The binder, a nanobody, covers a largely hydrophobic surface of a DUF4440 domain-containing protein from Cytophagales, where a helix meets neighbouring loops and strands. All structures and binding effects described here are computed, not measured.

Target sequence: MPTTATSIRDEIRRANDTFEASFARGDSAAIARLYTDGGVVLPTGMEPIQGTAGIQAFWQGAMEMGIKQVKLKTREVEELEDTAIELGNYTLFAGNGQQIDQGKYMVVWKEQGGHWKLHQDIWNTNIPAAS

Starting nanobody: QVQLQESGGGLVQAGGSLRLSCAVSGSIIVFESLDWYRQAPGKQRELVASLIRGRSPNYADSVKGRFTITRDNAKNTVYLQMNSLKPEDTAVYYCHALNNLGFSENFKKDYWGQGTQVTVSS

This is the structural model for those sequences.
């Protein structure tokens, strides 16, 4: 029986589903494992945070702030051999279901050990500062 | 949940020195600011010293040149070195941390320690 190759978009969606589920259950270690060994997050107002331990601490901090749910929506994916670039939108929710942030992100994906993983992860909010 | 625990307070004579420590139960690299506040009897709590990401340490005018705020990321600890102490420095000193991870600027969470008493005798 012929099997079509899994598209990079399908693999990214599966990884983003895992990210969302892991966040919802408070599992920052599972989120950190979705990144490459040399992966980096690039939050507004911070120096880059590189590596599994730092990334885990970052997402643990996000959970401890009261962010309980993340929704990720892929808009575009460009595949370049062993690299993919995803543009998307995110929404963050508190434990009572209140939306607390909405913004956009760009992720550079790399294949590592036969799995597509987040390599460089940058985002910023669409919500203007109150003052 | 992140917890802040101050230590190093006590009784000291004017002109003396103390070093306050604030042990944080989580990684301090995630905080936007790490701060010391103080509250003297009958007065409002006031900022004493602040470490804000990407900025030089900031101090209240009344303590400039005498107090130094530092951090040790490996030990997840913030320090306040207090030199040339005056009776006016007598207060409960509180450690404070602001968690802001680069999402909406309107969504932040702060944490407070229980405080440590500093008493400067004349």

Numbering runs sequentially along each chain, without an antibody scheme. At the start, CDR3 supplies most of the interface, with its Phe103 among the target's Phe58, Trp59, Ala62, Ile67, Leu92 and Trp123. Each trial mutates the best nanobody so far, called the parent sequence.

The first trial combines Val30Phe in CDR1 with Ser104Ala in CDR3, and the predicted effect is positive. Where valine only grazed the target, phenylalanine rests against its Ile49, Ala57 and Phe58. Ala104 keeps the backbone hydrogen bond to target Asp101 and adds contact with Ile127. Added nonpolar contact plausibly outweighs the hydrogen bonds lost from binder Asn99 and Tyr111, though neither mutation can be credited alone. Both are carried forward.

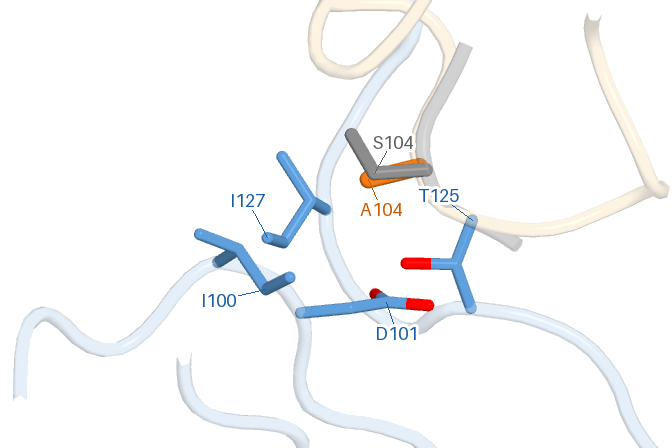
Ser104Ala near target Asp101 and Ile127, with the old side chain gray, the new one orange and target residues blue. Here and below, any dashes link polar atoms that lie close in one sampled model; the discussion ignores those that don't recur across predictions.

Leu101Met, in CDR3, is expected to enhance affinity and joins the parent sequence. Methionine touches the target helix at Phe58, Gly61 and Met65, as leucine did, but here misses Ala62. The contacts do not explain the gain.

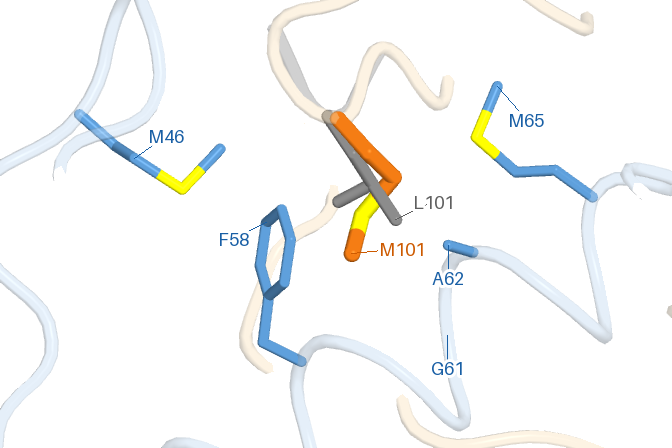
Leu101Met beside target Phe58, Gly61, Ala62 and Met65.

With Phe30Tyr and the CDR2 mutation Arg53Asn, the modelled interaction gets much weaker. Tyrosine keeps the ring's contacts, reaches target Met46 and hydrogen-bonds to the backbone of Gly54. The shorter Asn53, however, loses arginine's hydrogen bond to the target's Gly45 backbone and only brushes Met46. That loss may contribute, but tyrosine could also carry a cost.

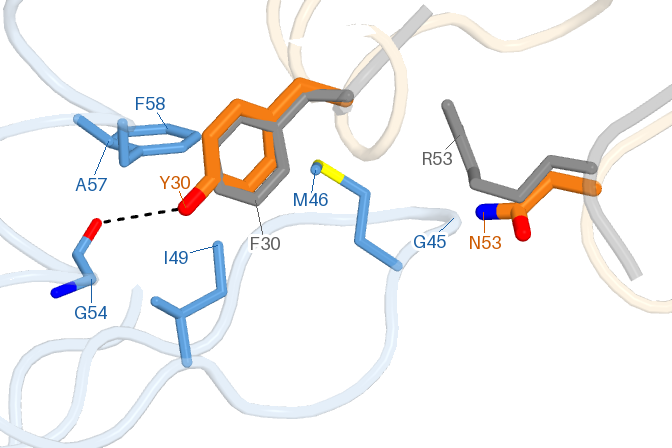
Phe30Tyr and Arg53Asn with target Gly45, Met46, Ile49, Gly54, Ala57 and Phe58.

Asn99Trp, in CDR3, leaves predicted affinity about the same and is not kept. Tryptophan adds target Gly61 to the existing Met65 contact, and binder Lys109 gains a hydrogen bond to the Met65 backbone, without a net benefit.

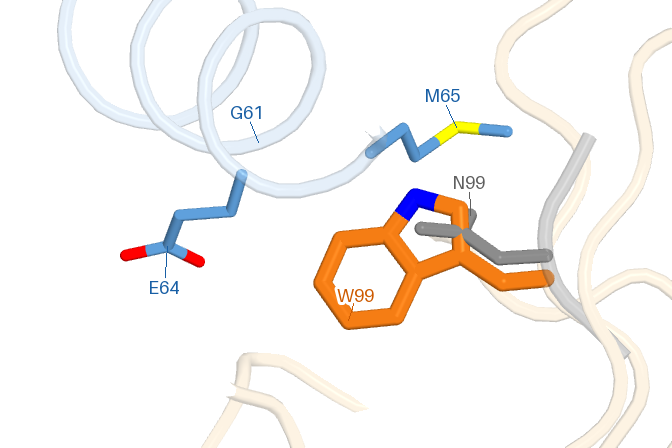
Asn99Trp next to target Gly61, Glu64 and Met65.

Asn99Met is predicted to stabilize the complex and is adopted. Methionine also reaches target Gly61 and Met65, while binder Phe103 gains contact with target Asp101 and binder Lys109 leaves Met65. Since tryptophan touches the same residues, the advantage may lie in how a slim, flexible chain fits against the helix.

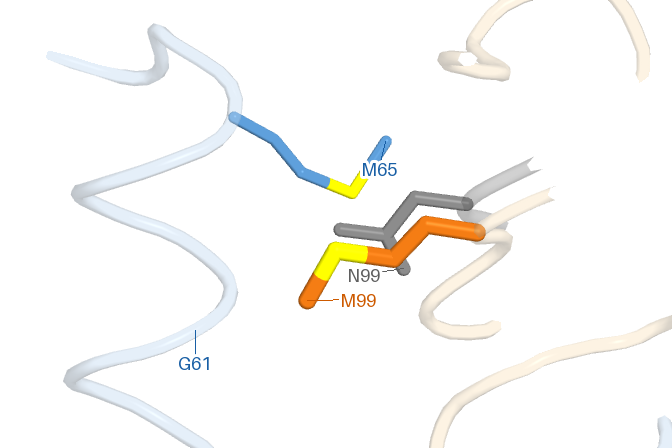
Asn99Met next to target Gly61 and Met65.

Phe30Gly is expected to hurt. Removing the ring gives up its contacts with target Ile49, Ala57 and Phe58. The binder's neighbouring Ile29 takes over Ile49 and Ala57, but apparently cannot replace the aromatic side chain.

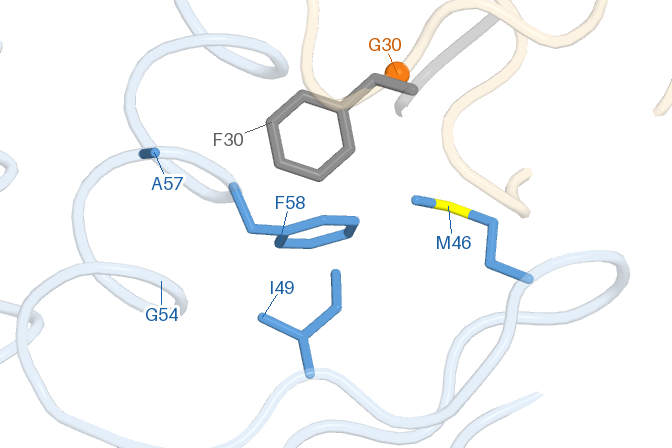
Phe30Gly facing target Ile49, Ala57 and Phe58.

Pairing Phe30Ile with Ala104Ser is expected to reduce affinity sharply. Isoleucine retains only target Phe58, and serine keeps the bond to target Asp101 but loses Ile127. This roughly undoes the nonpolar contacts gained in the first trial, with each mutation's share unknown.

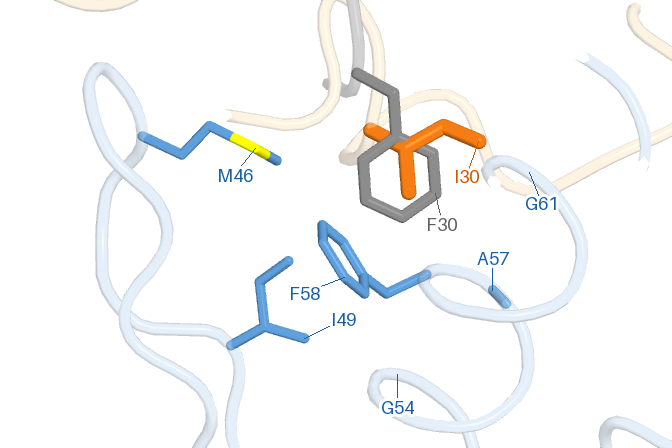
Phe30Ile facing target Ile49, Ala57 and Phe58.

For Gly102Arg, in CDR3, the predicted effect is strongly negative. In the parent sequence, the glycine backbone hydrogen-bonds to target Trp123; with arginine, the nanobody cannot be placed reliably. There may be no room for a large side chain, or the loop may need a backbone shape that glycine adopts most easily.

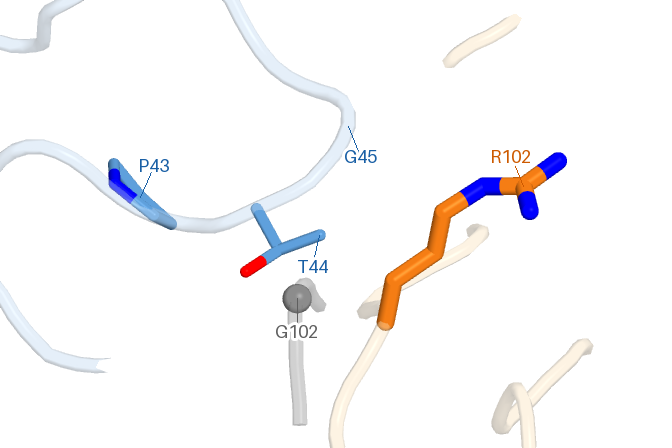
Gly102Arg near target Pro43, Thr44 and Gly45.

Phe107Glu, also in CDR3, is predicted to destabilize the complex greatly. The ring lies against target Met65, Ile67 and Ile100, whereas glutamate holds only Ile100. A charged group is probably a poor substitute on this greasy patch.

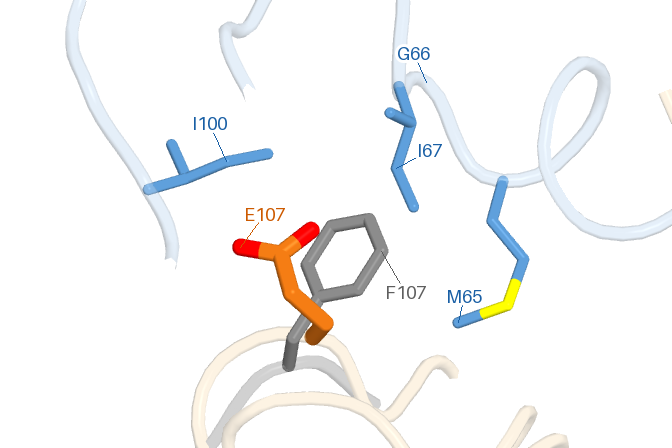
Phe107Glu with target Met65, Ile67 and Ile100.

The modelled interaction becomes far weaker with Glu105Trp in CDR3. Glutamate hardly reaches target Ala129, while tryptophan lies against both Thr125 and Ala129, so its own contacts do not explain the result. Binder Phe103 loses touch with target Asp101, which may mean the bulk disturbs the loop.

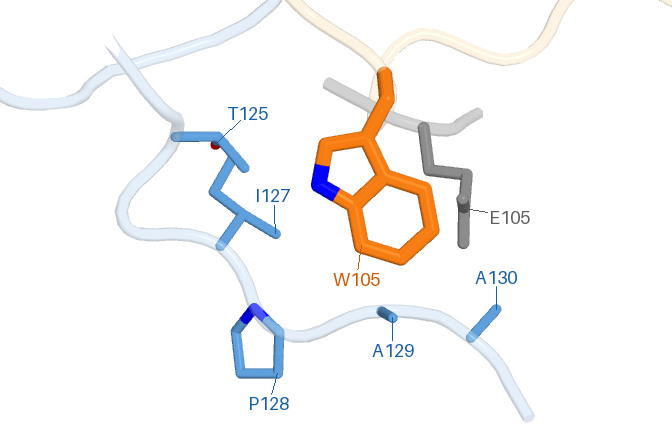
Glu105Trp near target Thr125, Ile127 and Ala129.

Arg53Ala is expected to reduce affinity. Arginine lies along target Gly45 and Met46 and bonds to the Gly45 backbone, while alanine makes no lasting contact. This single mutation suggests that arginine's reach and hydrogen bonding help hold that target loop.

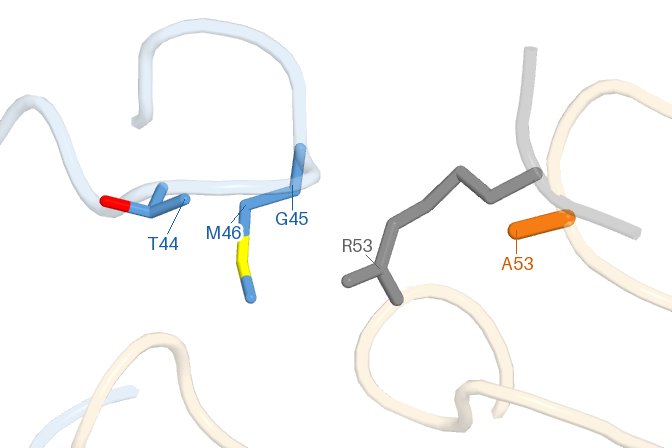
Arg53Ala opposite target Thr44, Gly45 and Met46.

Phe30Trp has a negative predicted effect. The larger ring keeps target Ile49, Ala57 and Phe58 and adds Met46, but binder Phe103 loses its contact with target Asp101. With glycine also unfavorable, the site seems to reward a ring of phenylalanine's size.

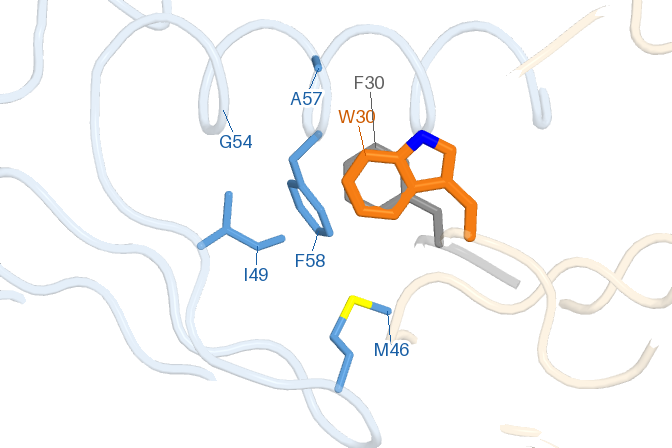
Phe30Trp with target Met46, Ile49, Ala57 and Phe58.

Together, Gly102Arg and Phe107Leu are expected to hurt badly. No dependable model of the complex emerges, so neither the bond to target Trp123 nor the contacts around Ile67 can be followed. Gly102Arg does this alone, so the trial says little about leucine.

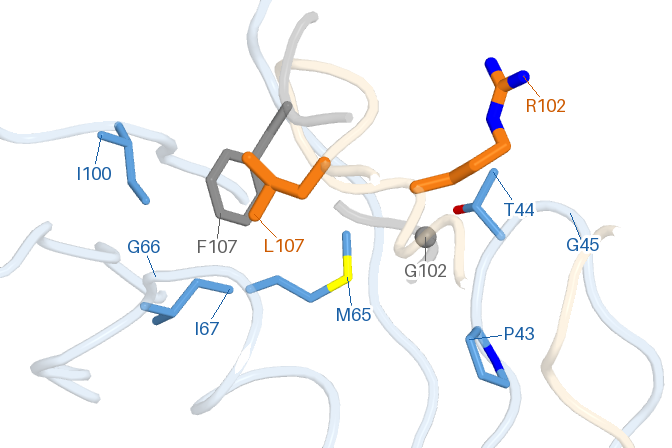
Gly102Arg and Phe107Leu with target Pro43, Thr44, Met65, Ile67 and Ile100.

Arg53His with Met101Trp is predicted to be severely destabilizing, and the nanobody's position is again uncertain. Histidine may be too short to reach the target's Gly45 backbone, and tryptophan may crowd the helix around Gly61 and Ala62, but the two effects cannot be separated.

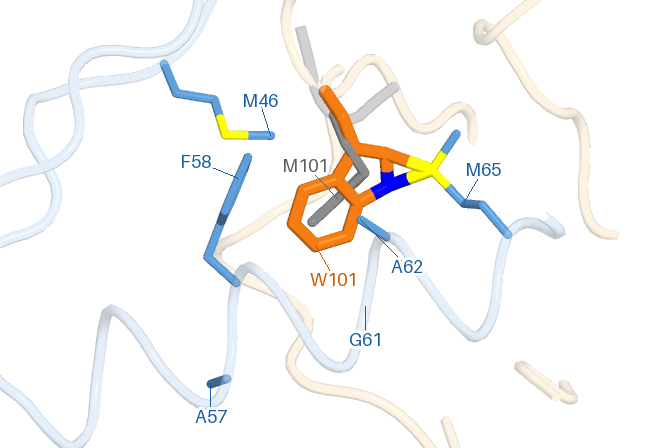
Met101Trp beside target Phe58, Gly61, Ala62 and Met65.

The predicted effect of Met101Phe plus Ala104Asn is very negative. Phenylalanine meets target Phe58, Gly61, Ala62 and Met65, all of which methionine touches in the current parent sequence. Asparagine trades the backbone bond to target Asp101 for a hydrogen bond to the Ile100 backbone, and binder Gly102 loses its bond to target Trp123. One or both larger side chains may be displacing the loop.

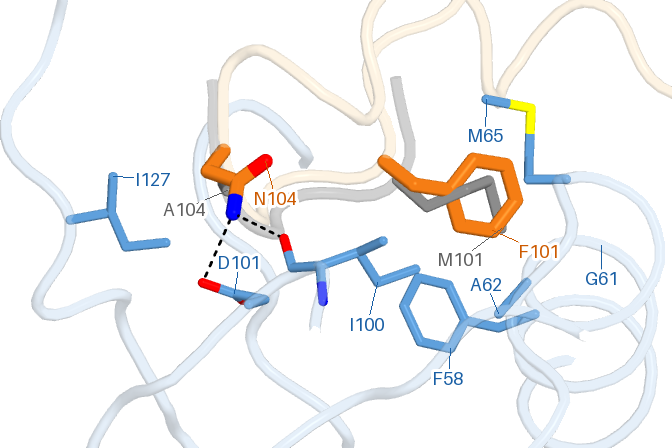
Met101Phe and Ala104Asn with target Phe58, Met65, Ile100, Asp101 and Ile127.

With Met101Leu and Glu105Asn, the modelled interaction gets stronger, and both enter the parent sequence. Leucine covers the same helix residues as methionine, and asparagine settles against target Ala129. Binder Lys109 gains a hydrogen bond to the target's Glu64 backbone and contact with Met65, although binder Phe103 loses target Asp101 and binder Ala104 loses target Ile127. Because methionine earlier outperformed leucine, Asn105 is a plausible source of the gain, but it is not tested alone.

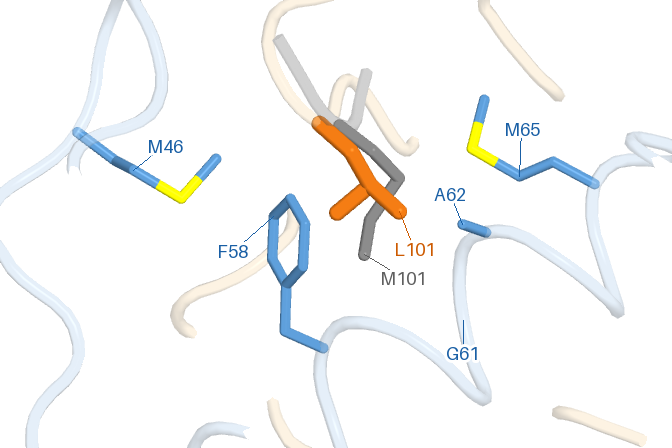
Met101Leu beside target Phe58, Gly61, Ala62 and Met65.

Arg53Leu with the CDR3 mutation Lys108Phe is expected to reduce affinity greatly, and no trustworthy placement results. Leucine cannot supply arginine's hydrogen bond to target Gly45. Lys108 only skims target Met65 in the parent sequence, and the effect of a ring there remains unresolved.

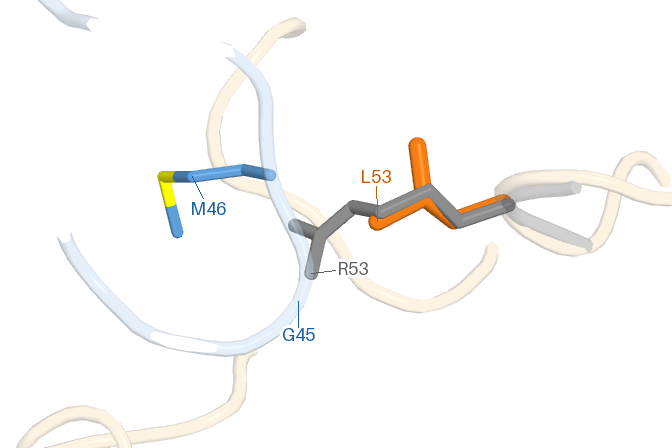
Arg53Leu near target Gly45 and Met46, with the variant laid onto the earlier design's pose.

Asn100Phe and Gly102Leu, both in CDR3, are predicted to destabilize the complex heavily, leaving the binding arrangement undefined. Asn100 has only marginal contact with target Met46, whereas Gly102 bonds to target Trp123. Losing the glycine is the likelier cause, given the arginine result, though phenylalanine may contribute.

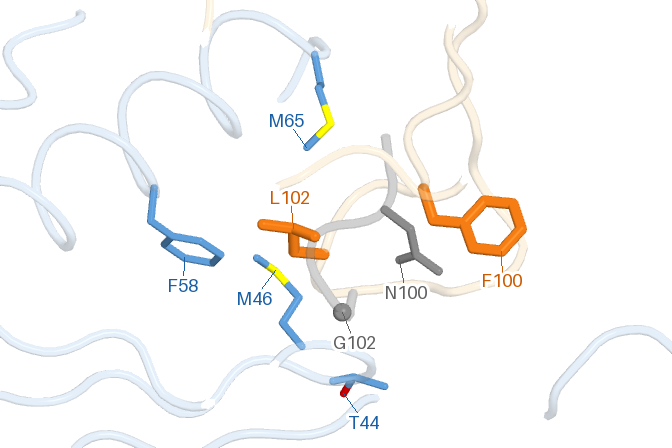
Asn100Phe and Gly102Leu with target Thr44, Met46, Phe58 and Met65.

The best design overall comes from the Met101Leu and Glu105Asn trial. It differs from the start by Val30Phe, Asn99Met, Ser104Ala and Glu105Asn, is expected to bind much more strongly, and has a confidently modelled interface.

Final nanobody: QVQLQESGGGLVQAGGSLRLSCAVSGSIIFFESLDWYRQAPGKQRELVASLIRGRSPNYADSVKGRFTITRDNAKNTVYLQMNSLKPEDTAVYYCHALMNLGFANNFKKDYWGQGTQVTVSS

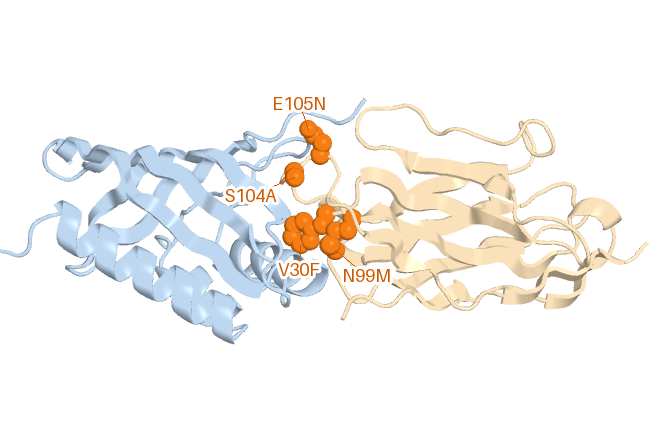
The whole final complex, with the target pale blue, the binder pale orange and side chains that differ from the start as orange spheres.

For this target, the predictions favor well-fitted hydrophobic side chains on and beside the helix. That means phenylalanine at binder position 30 against target Ile49, Ala57 and Phe58, methionine at 99 against target Met65, leucine or methionine at 101, and phenylalanine at 107 over target Met65, Ile67 and Ile100. Binder Phe103 sits at the centre of the interface, though no trial varies it.

They also favor keeping the polar anchors: binder Arg53 to the target's Gly45 backbone, the binder Gly102 backbone to target Trp123, and the backbone of a small residue at 104, alanine in the best design, to target Asp101. Asparagine suits binder position 105, on evidence from a paired mutation.

The changes to avoid are replacing binder Gly102 or Arg53, putting glutamate at 107, and using tryptophan at 30 or 105. Aromatic rings at 101 are also suspect, although they appear only alongside other mutations. Extra bulk often adds contacts on this surface without improving predicted affinity.